Client: Which surface of the target does this binder cover?

Consultant: The target is PaREP6, from the TACK group, and the binder is a nanobody covering a mostly helical patch of mixed hydrophobic and charged side chains. All structures here, and all effects on binding, are computed rather than measured.

Client: The target sequence is MSDILRELEEREKEVVEMRRQNADWNYINRLPPRVKAAVILFIEKGDLRLSQKLSGLDLEDFIETLRKARVWIT

The starting nanobody is DVQLVESGGGLVQPGGSLRLSCAASGFTDSIDIMGWFRQAPGKEREFIGAIDVENGRTFYAVSEKGRFTISRDNSKNTLYLQMNSLRPEDTAVYYCAAFSIDRRYDDSTDYWGQGTLVTVSS

Predicted complex (target, then binder):
């Protein structure tokens, strides 16, 4: 039980680090403060629904913003 | 509209604590998310964390790892930021923000306070 939880936790950390490394931080840093916060939240948590809500964008526009930031959704 | 007024900033020594307040007034029923940002001199505005008004869940930027706590008093429409173990790098103007989404028109509105200065220095 604890070994499975530890392995899942480490996998999540690897995915977060991959999003951080692949992301275009010059683009992200130029975003309006609300949208920037939403992109960073997605990088850290992978929670598309919460991050899109924070961004104030509709889903299509938020996904396009993530794509421009080189942030992988899947 | 919505008006946001921050208070509680000031001069504090390293290792100290401050509690910031943000009083929201006006047409506050439409607010979906409230949050805290900060801006140090010469730097871009940085996200600290926020609360989802509907369900009370808080979320934080990774850099704030347990030193800062966000809470909200619904009866007074007041958002709080409890800051502990303060460091000189925390010196900044701290802003309250409120965000709404008008789902009828897929529209959104940002409200920002004027900011409160926090200085962490010996």
């Amino acid at each position: 039980m604890s070994d499975i939880l530890r392995e899942l936790e480490e996998r999540e950390k690897e995915v977060v680090e991959m999003r951080r490394q692949n992301a275009d931080w010059n683009y992200i840093n130029r975003l309006p403060p609300r949208v920037k916060a939403a992109v960073i939240l997605f990088i850290e948590k992978g929670d598309l629904r919460l991050s899109q809500k924070l961004s104030g964008l509709d889903l299509e526009d938020f996904i396009e913003t993530l794509r421009k930031a080189r942030v992988w959704i899947t | 509209d919505v008006q946001l007024v921050e208070s509680g900033g000031g001069l504090v020594q390293p290792g100290g604590s401050l509690r910031l307040s943000c009083a929201a007034s006006g047409f506050t029923d439409s607010i979906d998310i409230m949050g805290w940002f900060r801006q140090a001199p010469g730097k871009e505005r940085e996200f600290i964390g926020a609360i989802d008004v509907e369900n009370g869940r808080t979320f934080y930027a990774v850099s704030e790892k347990g030193r800062f706590t966000i809470s909200r008093d619904n009866s007074k429409n007041t958002l709080y930021l409890q800051m502990n173990s303060l460091r000189p790098e925390d010196t900044a103007v701290y802003y309250c923000a409120a965000f709404s989404i008008d789902r009828r028109y897929d529209d959104s509105t940002d409200y920002w306070g004027q900011g409160t200065l926090v200085t962490v220095s010996s």

I number each chain sequentially, without an antibody scheme, and call the best design so far the reference. The first step puts arginine in place of the binder's Ser100 and glycine in place of Asp106. How does that variant bind?

Consultant: Both sit in CDR3, where Ser100 grazes target Arg34 and Asp106 has no lasting contact. The variant is predicted to bind more weakly than the reference and has no reliable placement. An arginine near target Arg34 might be repelled, but the mutations aren't separated.

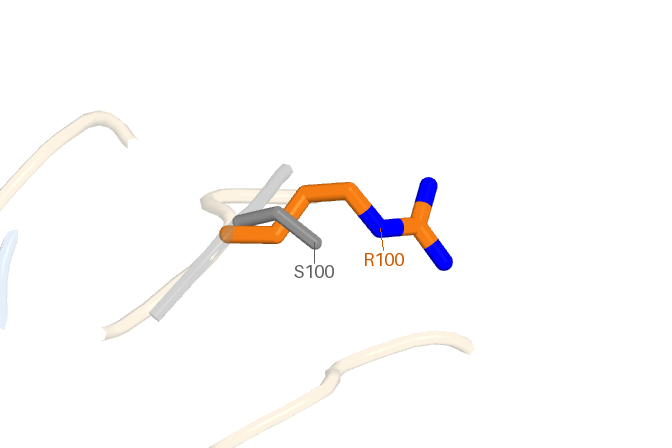
Arginine in place of Ser100, with the old side chain gray and the new orange; target residues, blue in close-ups, are too distant to appear here. These views use one predicted model apiece and draw its polar contacts as dashes; the text follows the consensus of the predictions, so the two can differ.

Client: Does glutamate in place of Phe99 leave affinity intact?

Consultant: This CDR3 ring rests against target Arg34 and Leu54. No, predicted affinity drops sharply, and no convincing complex emerges. An acid might pair with arginine, but apparently that cannot replace the ring's broad nonpolar surface.

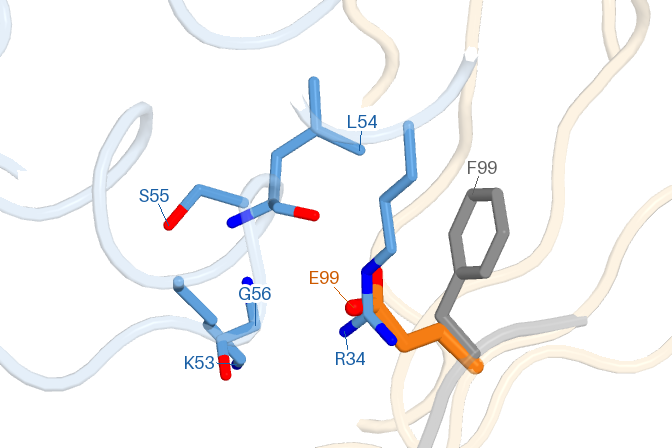
Glutamate in place of Phe99, overlaid on the earlier pose, with target Arg34, Lys53 and Leu54.

Client: Assume tyrosine in place of Asp52 and leucine in place of Glu54. Is binding predicted to drop?

Consultant: Both CDR2 acids form salt bridges with target Lys53. Yes, it's predicted to drop steeply. The new contacts are uncertain, though the lysine presumably loses both charge partners.

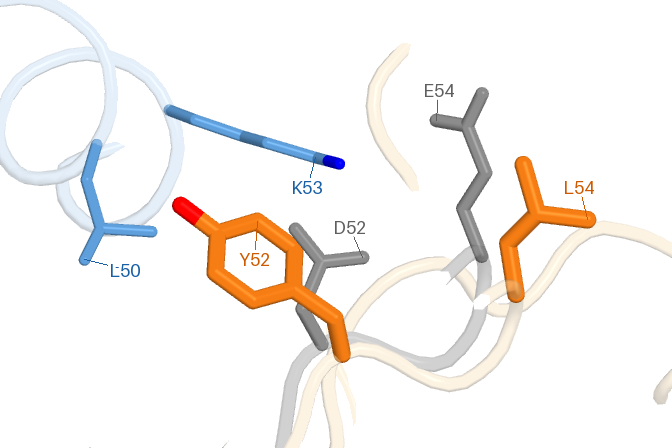
Tyrosine in place of Asp52 and leucine in place of Glu54, overlaid on the earlier pose, with target Leu50 and Lys53.

Client: With threonine in place of both Val53 and Asp107, would the binder hold on more firmly?

Consultant: Neither Val53 in CDR2 nor Asp107 in CDR3 touches the target consistently. Yes, the predicted hold is firmer, and this becomes the reference. Neither threonine makes a lasting contact, so the contacts don't explain the gain.

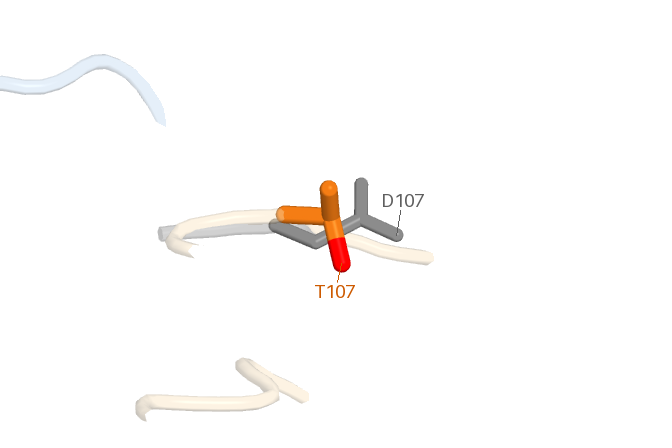
Threonine in place of Asp107, with no target residue near enough to draw.

Client: Is tryptophan in place of Ile33 a neutral change?

Consultant: Ile33, in CDR1, nestles against target Lys53 and Leu54. No, it's predicted to be highly detrimental. The variant finds no dependable orientation, perhaps because the indole is too bulky for a space that suits isoleucine.

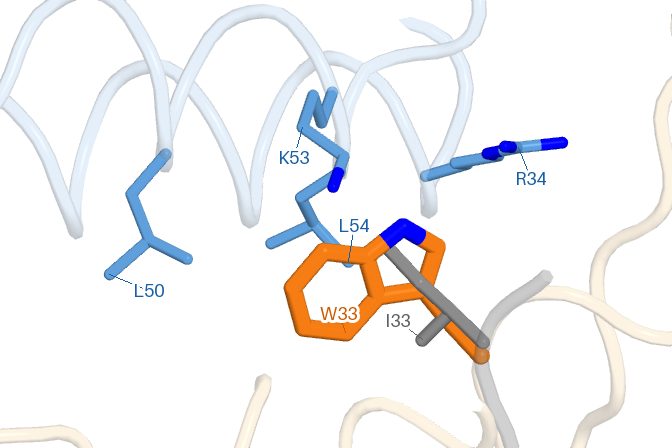
Tryptophan in place of Ile33, with target Arg34, Leu50, Lys53 and Leu54.

Client: Describe binding with tyrosine in place of Asp52 and leucine in place of Phe59.

Consultant: In CDR2, Asp52 pairs with target Lys53, while Phe59 lies against target Leu41 and Leu50. Predicted binding is far weaker than the reference's, with no settled arrangement. Losing a salt bridge and shrinking a hydrophobic contact could both contribute.

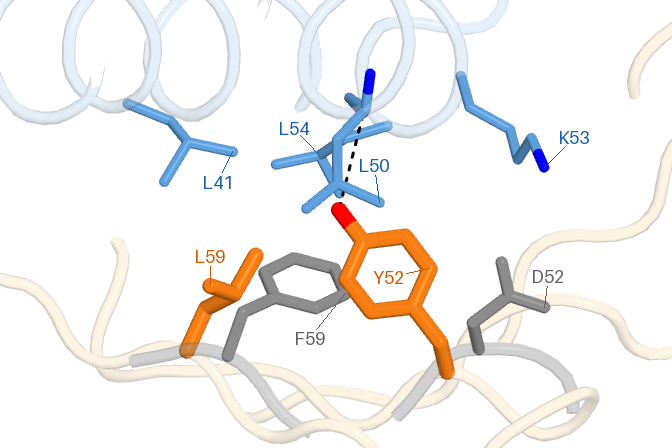
Leucine in place of Phe59 and tyrosine in place of Asp52, with target Leu41, Leu50, Lys53 and Leu54.

Client: Does affinity survive glycine in place of Asp110?

Consultant: That CDR3 aspartate makes a salt bridge with target Arg34. No, computed affinity falls heavily, and the binder's position becomes uncertain. The likely cost is the missing charge pair, though glycine may also loosen the loop.

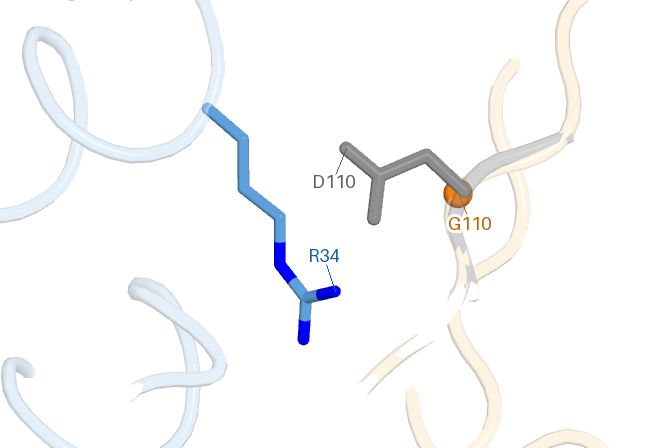
Glycine in place of Asp110, overlaid on the earlier pose, with target Arg34.

Client: Suppose valine returns in place of Thr53, with leucine in place of Thr58. Does binding drop?

Consultant: Neither CDR2 residue has a steady partner on the target. No, binding is predicted to stay about level, so the reference keeps both threonines. The replacements also lack steady contacts, although binder Phe59 now reaches target Leu54, and binder Val62 gains a backbone hydrogen bond to target Glu44. Extra contacts need not improve a design.

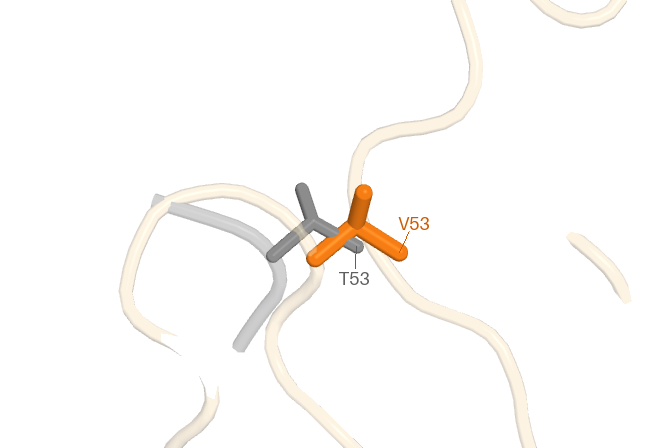
Valine in place of Thr53, with no target residue near enough to draw.

Client: Would tryptophan in place of Phe99 give a firmer hold?

Consultant: The phenylalanine still lies on target Arg34 and Leu54. No, the modelled hold is much less firm, without a trustworthy fit. Being aromatic seems insufficient here, so ring size and shape probably matter.

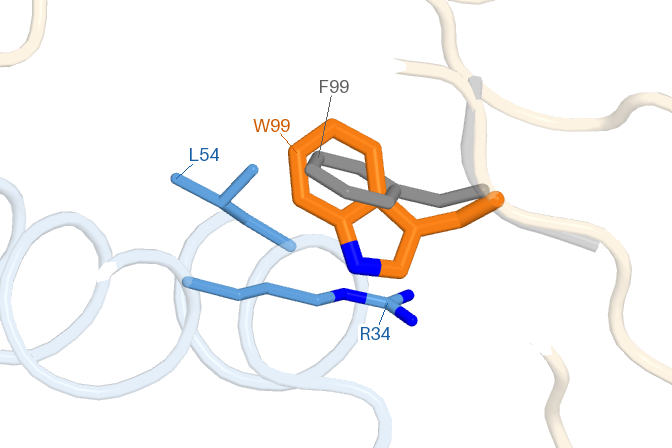
Tryptophan in place of Phe99, overlaid on the earlier pose, with target Arg34 and Leu54.

Client: Is leucine in place of Asp52 neutral for binding?

Consultant: Asp52 is one of the acids paired with target Lys53. No, the mutation is predicted to be detrimental. No clear binding geometry emerges, but leucine is similarly branched and uncharged, which suggests the carboxylate matters.

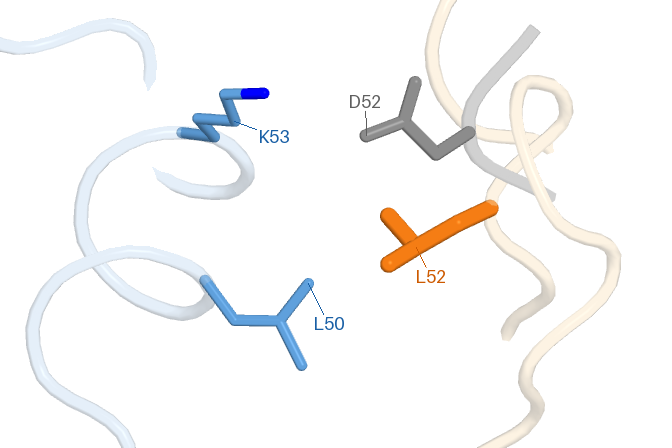
Leucine in place of Asp52, with target Leu50 and Lys53.

Client: How does a variant with glutamine in place of Asp52 compare?

Consultant: The starting point is the same salt bridge to target Lys53. This variant is expected to bind more weakly than the reference. Glutamine only brushes target Leu50 and Lys53, so polarity alone appears to be a poor substitute for negative charge.

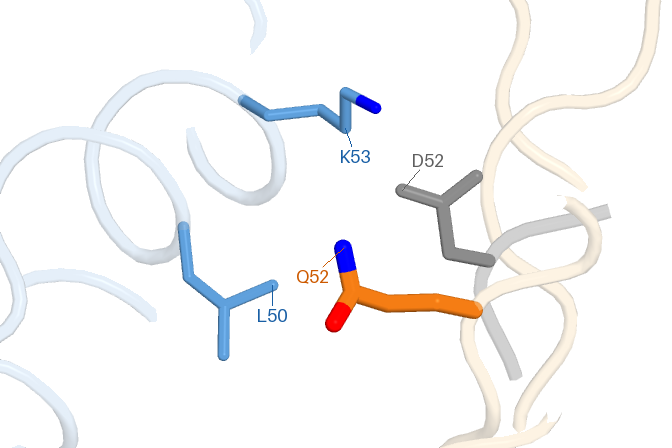
Glutamine in place of Asp52, with target Leu50 and Lys53.

Client: Is affinity preserved with lysine in place of Phe99?

Consultant: This replaces the ring contacting target Arg34 and Leu54. No, predicted affinity drops greatly, and the interface is unresolved. Repulsion from the arginine is possible, but glutamate and tryptophan also fare badly, so losing phenylalanine's fit is the likelier common cause.

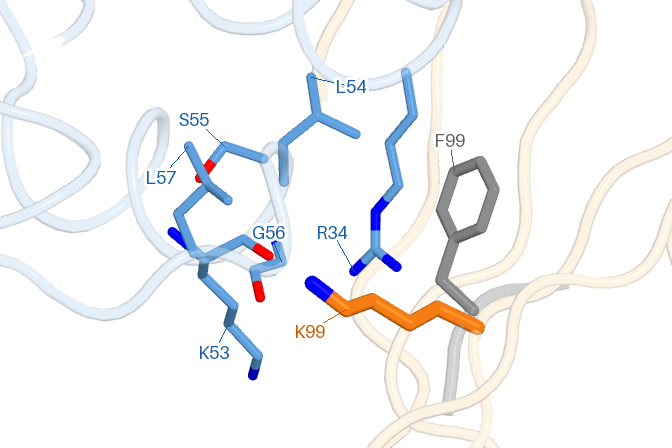
Lysine in place of Phe99, overlaid on the earlier pose, with target Arg34 and Lys53 through Leu57.

Client: Assume aspartate in place of Glu54 and glycine in place of Asp106. Is binding expected to fall?

Consultant: Binder Glu54 pairs with target Lys53, and in this reference Asp106 lies near the similarly charged target Asp58. No, binding is predicted to rise, and both mutations are carried forward. Asp54 keeps the salt bridge, while Gly106 has no persistent contact. A shorter, less mobile acid, relief of repulsion, or both could explain it. The earlier loss involving Gly106 may therefore owe more to Arg100, though the backgrounds differ.

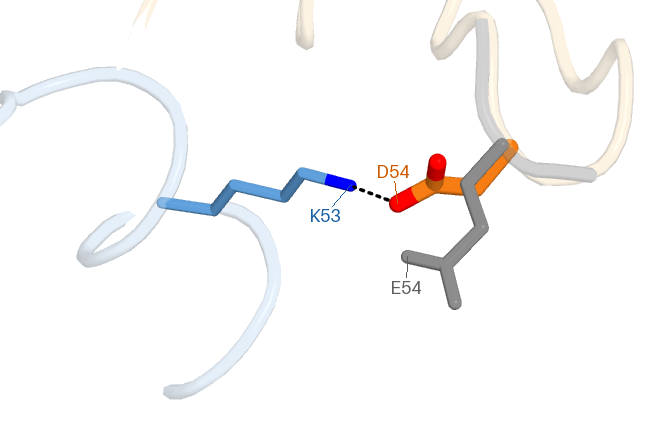
Aspartate in place of Glu54, with target Lys53.

Client: Would the binder grip more firmly with tyrosine in place of Asp32?

Consultant: Asp32, in CDR1, leans on target Lys53. Yes, the predicted grip is firmer, making this the new reference. Tyrosine keeps that contact and adds a hydrogen bond to target Arg34, although binder Phe99 loses touch with target Leu54. Spanning both basic residues plausibly outweighs that loss.

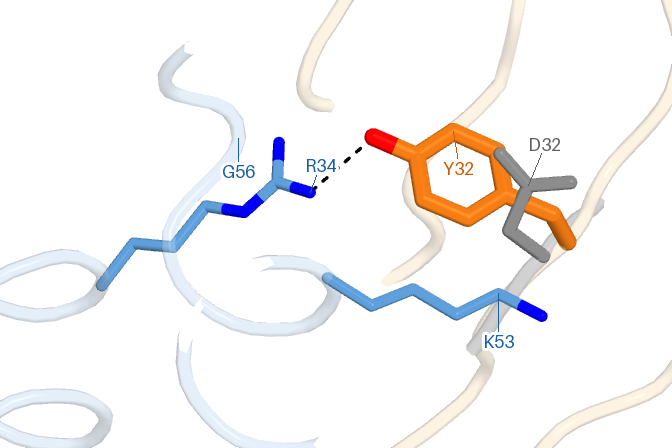
Tyrosine in place of Asp32, with target Arg34, Lys53 and Gly56.

Client: Is aspartate in place of Phe99 a neutral mutation?

Consultant: Phe99 now rests on target Arg34 alone. No, it's computed to be severely detrimental, leaving no credible bound arrangement. As with glutamate, opposite charge apparently cannot make up for the ring's packing.

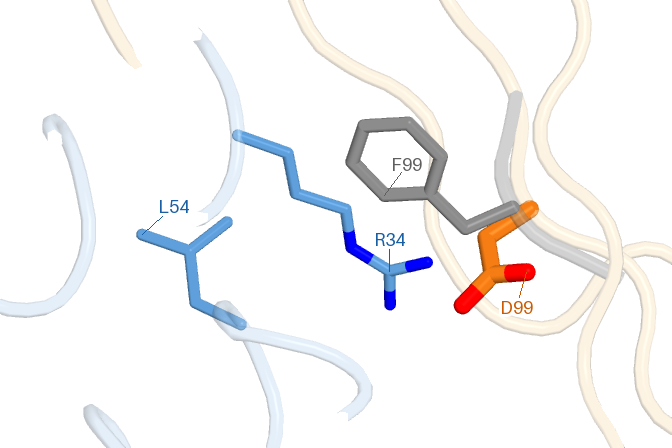
Aspartate in place of Phe99, overlaid on the earlier pose, with target Arg34 and Leu54.

Client: Describe binding with lysine in place of Tyr32 and aspartate in place of Phe99.

Consultant: Tyr32 hydrogen-bonds to target Arg34 and lies against target Lys53, while Phe99 covers that same arginine. The variant is predicted to bind far more weakly than the reference, and its contacts cannot be assigned reliably. Asp99 alone already causes a large predicted loss, so the lysine's own effect is unknown.

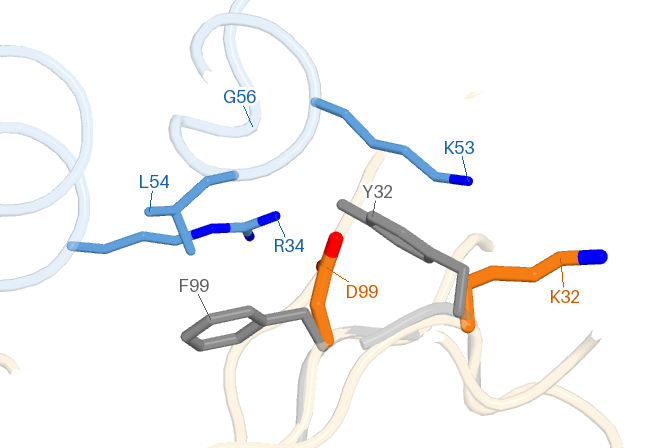
Aspartate in place of Phe99 and lysine in place of Tyr32, overlaid on the earlier pose, with target Arg34, Lys53, Leu54 and Gly56.

Client: Which design comes out best overall?

Consultant: The one carrying Tyr32, Thr53, Asp54, Gly106 and Thr107. It is predicted to bind far better than the start, with moderate confidence in its interface.

Its sequence is DVQLVESGGGLVQPGGSLRLSCAASGFTDSIYIMGWFRQAPGKEREFIGAIDTDNGRTFYAVSEKGRFTISRDNSKNTLYLQMNSLRPEDTAVYYCAAFSIDRRYGTSTDYWGQGTLVTVSS

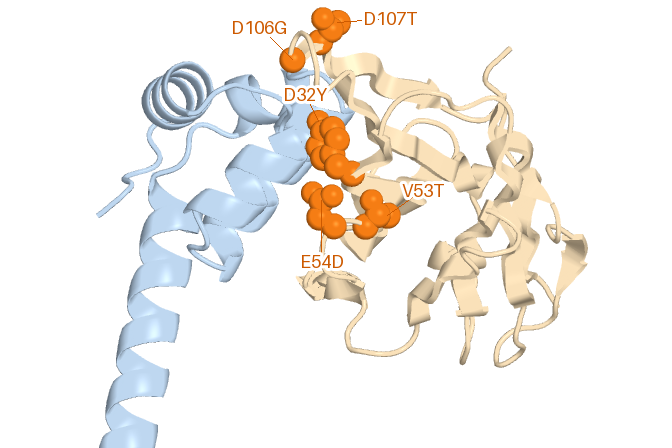
The whole final complex, with the target pale blue, the binder pale orange and side chains that differ from the start as orange spheres.

Client: What does this target want from a binder?

Consultant: The predictions favor acids and well-fitted packing around target Arg34 and Lys53. For Arg34, that means binder Asp110 supplying a salt bridge and Phe99 a ring. For Lys53, it means Asp52 and a second acid at position 54, with the compact, hydrophobic Ile33 alongside. Binder Tyr32 links the two sites.

In the final model, binder Phe59 covers target Leu41, Leu50 and Leu54, though it is never mutated alone. Framework Phe37 and Phe47 add packing around target Ala37, and binder Arg57 pairs with target Asp47, but no step tests those three. Thr53, Asp54, Gly106 and Thr107 arrive in paired mutations, so none earns individual credit.

The predictions disfavor removing the charge at binder position 52 or 110, enlarging Ile33 to tryptophan, and exchanging Phe99 for either a charged side chain or a bigger ring.